User: My target is an archaeal PIN domain-containing protein, and my binder is a nanobody.

Target: MKLIVDANILFAGLIKEGSTAELLISDKLQLFAPEFLFAEFTKYKDVILRKTHRNEEEFNNFLETLKEQISVVPKKEITPFMDEADKISPDPKDTIYLALAIALKSNIWSNDGKLKQGQDKITIYSTVELIKKTNIIKTNL

Starting nanobody: QLQLVESGGGLVQAGGSMRLSCAASRNEGIYSMGWHRQAPGKQRELVAKILEDFTFYADSVKGRFTISRDNTKNTVYLQMNSLKVEDTAVYYCAAYLIFDDYEYWGQGTQVTVSS

What is the site like?

Reply: It is mostly helical. Hydrophobic target residues such as Phe36, Phe41, Met82 and Ile96 lie among charged ones, including Glu40, Lys75, Asp86 and Lys93, while loops contribute Tyr44 and Asp91. All structures and outcomes here are computed predictions, untested by experiment. Numbering runs sequentially along each chain, not by an antibody scheme.

User: Each design mutates the best nanobody so far, the template. What does E52L do?

Reply: The design ranks about the same, so the template stays. In CDR2, Glu52 rests against the target's Phe36, near the like-charged Glu40. Leucine keeps the ring contact and removes that repulsion, to no evident benefit.

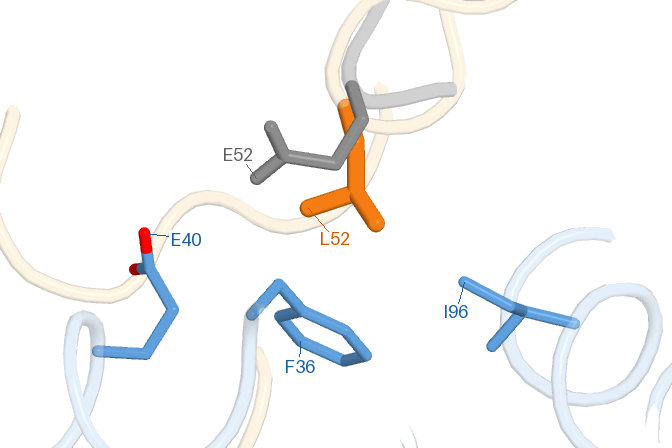
E52L, with the old side chain in gray, the new in orange, and target residues Phe36, Glu40 and Ile96 in blue. Each close-up shows one of several predicted models, with close polar atoms joined by dashes; a bond that most other predictions lack is treated as absent in the text.

User: And F54W?

Reply: Predicted binding is stronger, and this becomes the template. Phe54 in CDR2 lies against the target's Lys75, Thr79 and Met82. Tryptophan also reaches Ile78 and Ile96 and hydrogen-bonds to Thr79, so its larger ring and NH group probably suit this patch. Elsewhere, binder Glu52 gains a salt bridge to target Lys75, and binder Asp101 a hydrogen bond to target Asn8.

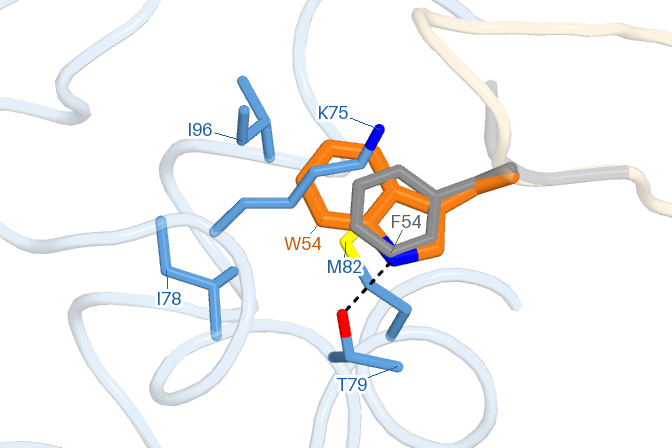
F54W beside target Lys75, Ile78, Thr79, Met82 and Ile96.

User: What about F56I?

Reply: The design is far less likely to bind, by the model, and is dropped. Phe56 in CDR2 covers the target's Met82, Asp86 and Thr95. A smaller, branched side chain may not replace that flat ring, but the mutant cannot be placed reliably enough to tell.

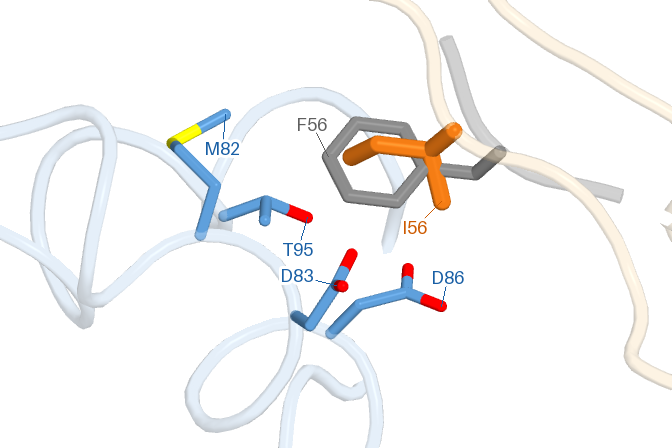
F56I with target Met82, Asp83, Asp86 and Thr95.

User: How does E52L fare with Trp54 present?

Reply: Again the rank barely moves, and Glu52 stays. Leucine still touches target Phe36 but gives up the salt bridge to Lys75. The binder's Leu51 gains contact with target Pro92 and Thr95, while its Lys49 loses a hydrogen bond to Thr95. These shifts may cancel.

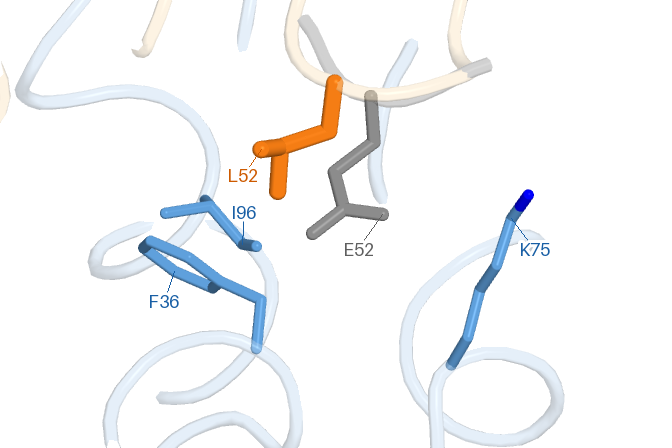
E52L near target Phe36, Lys75 and Ile96.

User: What happens with K49W?

Reply: Predicted binding is essentially unchanged, so Lys49 remains. This CDR2 lysine pairs with the target's Asp86, hydrogen-bonds to Thr95 and touches Pro92; tryptophan keeps only the last. Other contacts come and go, so either those polar bonds contribute little or the rearrangement compensates.

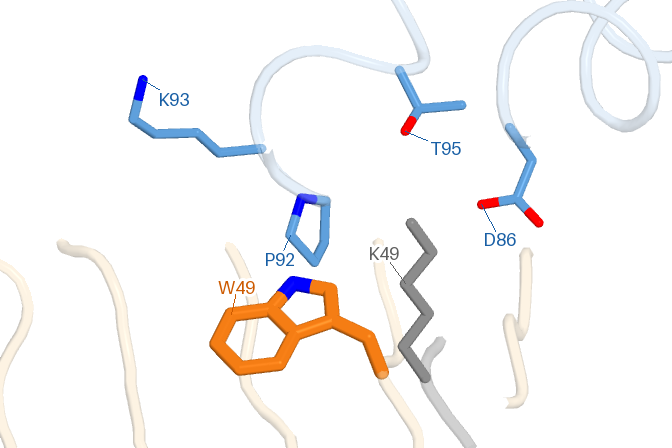
K49W with target Asp86, Pro92, Lys93 and Thr95.

User: And S32A+W54F+D100E?

Reply: This ranks lower and is not kept. Phe54 loses tryptophan's contacts with target Ile78 and Ile96 and the hydrogen bond to Thr79. Ala32 in CDR1 loses serine's faint touch on target Pro92, while Glu100 in CDR3 gains a hydrogen bond to target Tyr44. Undoing F54W plausibly contributes, given its earlier effect alone.

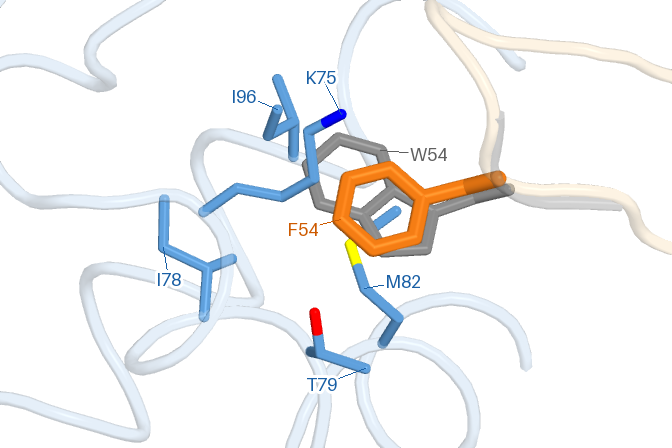
W54F among target Lys75, Ile78, Thr79, Met82 and Ile96.

User: What does Y31F+S32V+L51Q give?

Reply: The modelled interface improves, and all three enter the template. In CDR1, Phe31 gives up tyrosine's hydrogen bond to the target's Lys93 backbone but adds Ile96 and Tyr97 to its contacts with Phe36 and Lys93. Val32 sits against target Pro92 and Lys93, where serine only grazed the proline. Gln51 in CDR2 keeps leucine's contact with target Ile96 and adds Phe36. Fuller packing may explain the gain, though no single mutation can be credited.

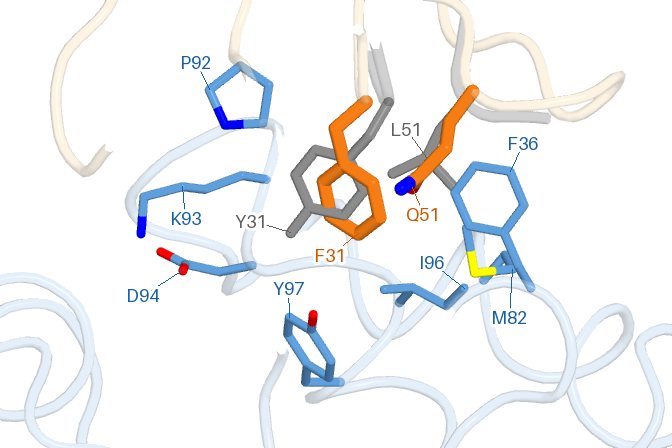
Y31F+L51Q with target residues including Phe36, Lys93, Ile96 and Tyr97.

User: What about G29L?

Reply: It ranks level with the template, which stands. Gly29 in CDR1 makes a backbone hydrogen bond to target Tyr44, and leucine leans on that ring instead, apparently an even trade.

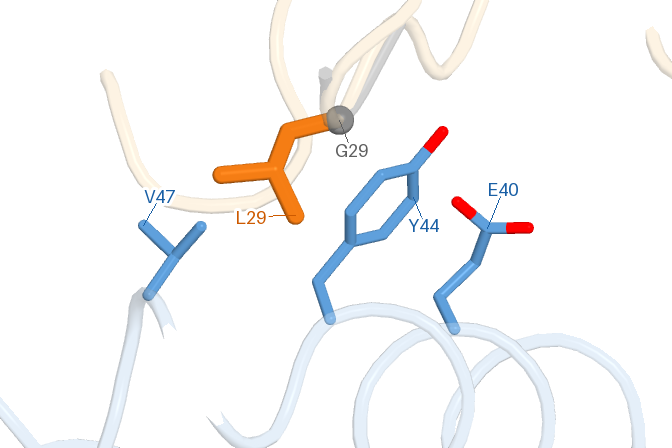
G29L near target Glu40, Tyr44 and Val47.

User: And E52F+W54F+T55I?

Reply: The modelled interface deteriorates sharply, so the template stays. Phe52 extends from target Phe36 to Glu40 and Ile96, Phe54 loses the hydrogen bond to target Thr79, and position 55 makes no stable contact either way. Binder Phe31 loses hold of target Phe36, Ile96 and Tyr97, so the new ring at 52 may compete for that surface, though the mutations are not separated.

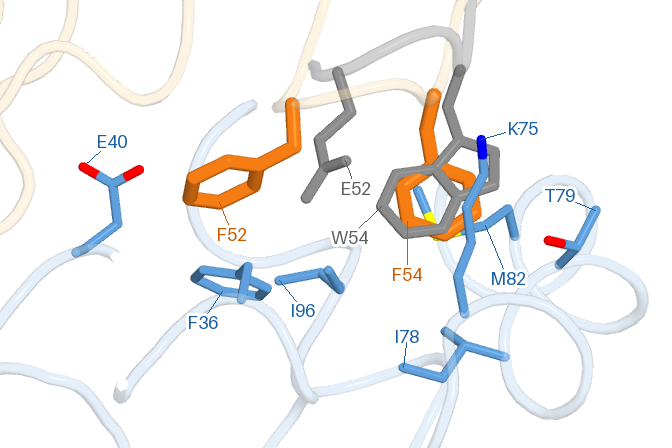
E52F+W54F with target residues including Phe36, Glu40, Thr79 and Ile96.

User: How about F31Y+E52F+W54Y?

Reply: Predicted binding is much weaker, and none is kept. Tyr31 lacks the contacts with target Ile96 and Tyr97, while Phe52 reaches that isoleucine. Of tryptophan's target partners, Tyr54 retains only Met82, adding a hydrogen bond to Asp83. Lost hydrophobic coverage is a plausible cause.

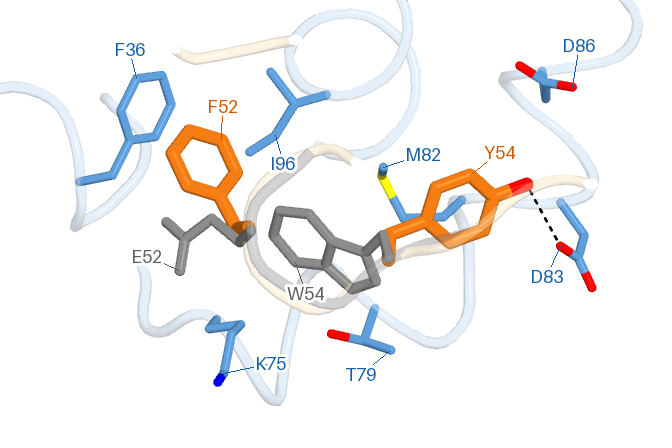
E52F+W54Y with target residues including Phe36, Met82, Asp83 and Ile96.

User: What does V32D do?

Reply: It ranks far lower, so Val32 stays. Valine nestles against the target's Pro92 and Lys93, whereas aspartate only skims them. Despite the nearby lysine, no salt bridge appears, and the carboxylate probably sheds water without compensation.

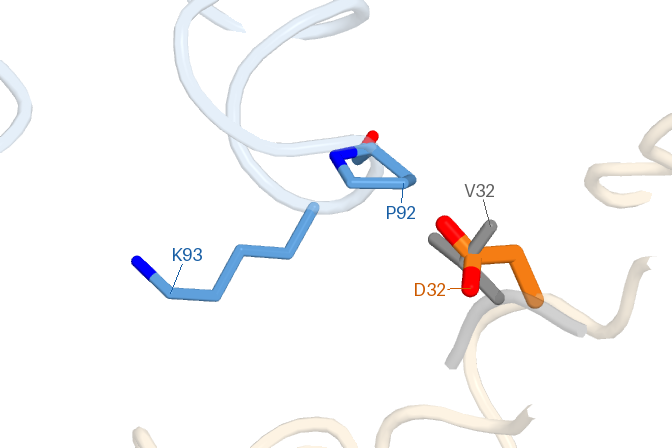
V32D beside target Pro92 and Lys93.

User: And Y96F+E103Y?

Reply: By the model, this design is more likely to bind, and it becomes the template. In CDR3, Glu103 sits near the target's like-charged Asp91. Tyr103 instead contacts Asp91 and hydrogen-bonds to both it and the target's Lys93 backbone. Binder Phe96 keeps target Lys93 but lets go of Asp91 and Pro92, and binder Phe99 gains target Glu40 and Val47. Replacing repulsion with hydrogen bonds likely helps, but neither mutation appears alone.

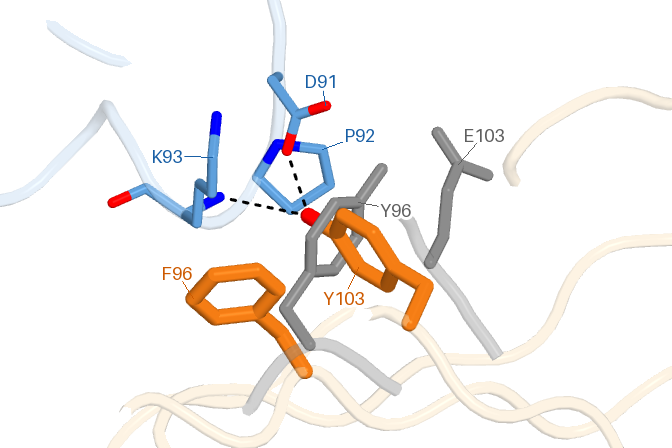
Y96F+E103Y with target Asp91, Pro92 and Lys93.

User: What about F31R+E52N+F99Y?

Reply: The design ranks far lower and is discarded. In the template, Phe31 and Glu52 touch target Phe36, while Phe99 in CDR3 occupies a largely hydrophobic target patch including Phe11, Phe41, Val47 and Ile48. Added charge or a hydroxyl could be unwelcome on these surfaces, but without a dependable model of the complex the cause is unresolved.

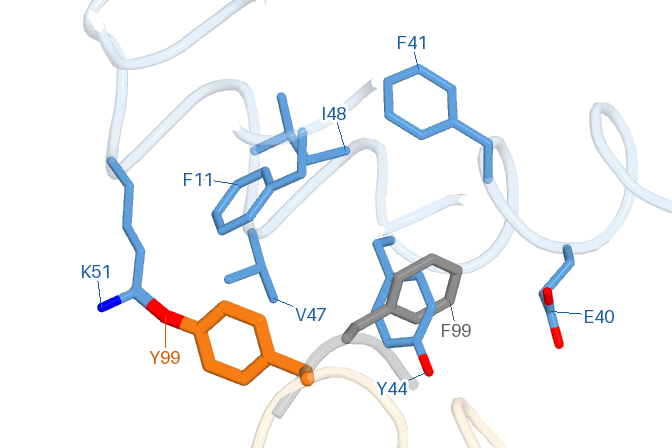
F99Y with target residues including Phe11, Phe41, Val47 and Ile48.

User: And F31Q?

Reply: Predicted binding holds about steady, and Phe31 stays. Glutamine keeps target Phe36 and trades Ile96 and Tyr97 for contact with Lys93 and a hydrogen bond to its backbone. An aromatic ring thus seems optional here.

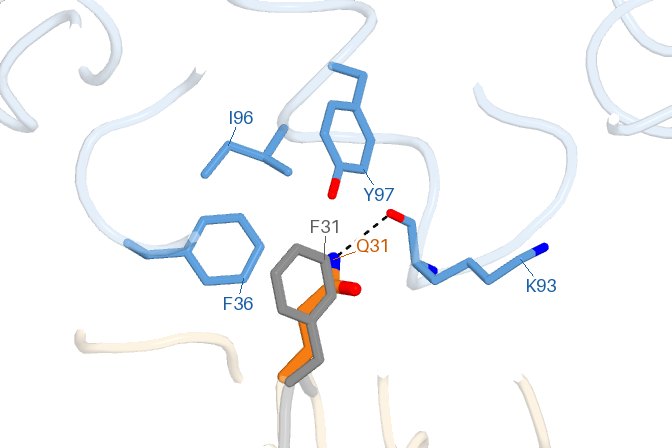
F31Q near target Phe36, Lys93, Ile96 and Tyr97.

User: How does F99I+D101G fare?

Reply: It is much less likely to bind, by the model, and the template stands. Ile99 keeps the target's Phe41, Tyr44, Ile48 and Lys51 but misses Phe11, Glu40 and Val47. Gly101 loses aspartate's hydrogen bond to target Asn8 and may loosen CDR3. Either mutation could be responsible.

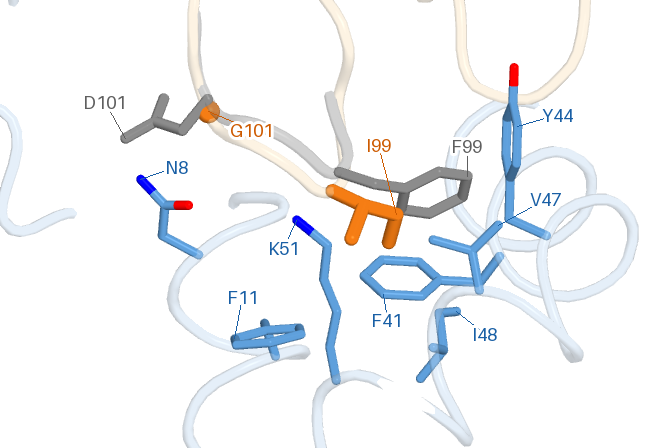
F99I+D101G with target residues including Asn8, Phe11, Phe41 and Val47.

User: What about W54Y+F56T+D100E?

Reply: The modelled interface deteriorates greatly, so these are dropped. Tyr54 touches and hydrogen-bonds to the target's Met82 and Asp83 but leaves the rest of tryptophan's patch. Thr56 keeps only target Asp86, and Glu100 loses aspartate's salt bridge to target Lys51. The new hydrogen bonds apparently cannot offset the losses.

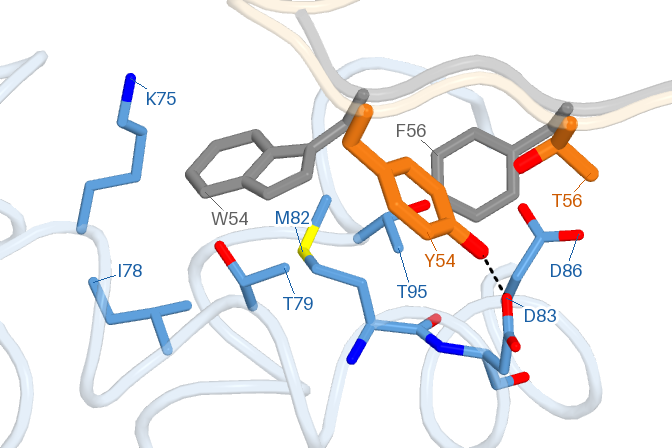
W54Y+F56T with target residues including Thr79, Met82, Asp83 and Asp86.

User: And D53F+W54F?

Reply: Predicted binding is far weaker, and the template is unchanged. The mutations remove the CDR2 groups that form a salt bridge with target Lys75 and a hydrogen bond with Thr79. Those losses may matter, but the mutant's placement is too uncertain to show new contacts.

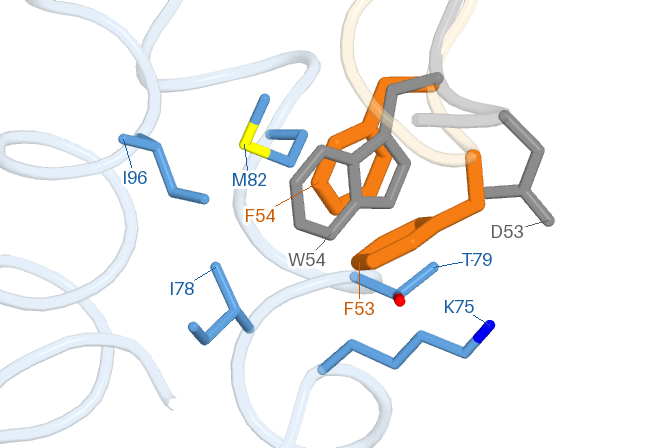
D53F+W54F with target Lys75, Ile78, Thr79, Met82 and Ile96.

User: Which design is best overall?

Reply: The one carrying Y31F+S32V+L51Q+F54W+Y96F+E103Y. It ranks far higher than the start, and its interface is predicted with confidence.

Final nanobody: QLQLVESGGGLVQAGGSMRLSCAASRNEGIFVMGWHRQAPGKQRELVAKIQEDWTFYADSVKGRFTISRDNTKNTVYLQMNSLKVEDTAVYYCAAFLIFDDYYYWGQGTQVTVSS

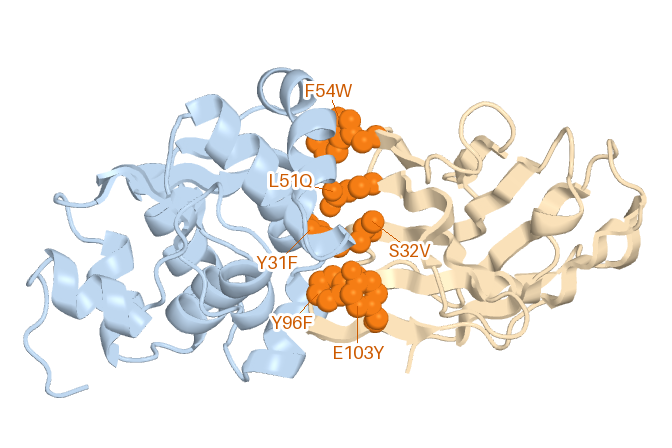
The final complex, with the target pale blue, the binder pale orange and side chains that differ from the start as orange spheres.

User: What does this target want from a binder?

Reply: The predictions favor large aromatics on its helical patches. Binder Trp54 spans target Ile78, Met82 and Ile96 while hydrogen-bonding to Thr79, and binder Phe56 covers target Met82 and Asp86; single mutations support both. Binder Phe99, around target Phe41, also looks central, though it changes only in combinations.

They also favor a compact nonpolar residue such as Val32 against target Pro92, and Tyr103 by target Asp91, together with binder Phe96. The binder's Asp53, Asp100 and Asp101 supply polar links to target Lys75, Lys51 and Asn8 respectively, of unknown individual worth. Binder positions 29, 31, 49 and 52 each tolerate a quite different side chain.

By the model, avoid aspartate at 32 and isoleucine at 56, and be wary of smaller side chains at 54 or 99, a bulky ring at 52, or an acid facing the target's Asp91.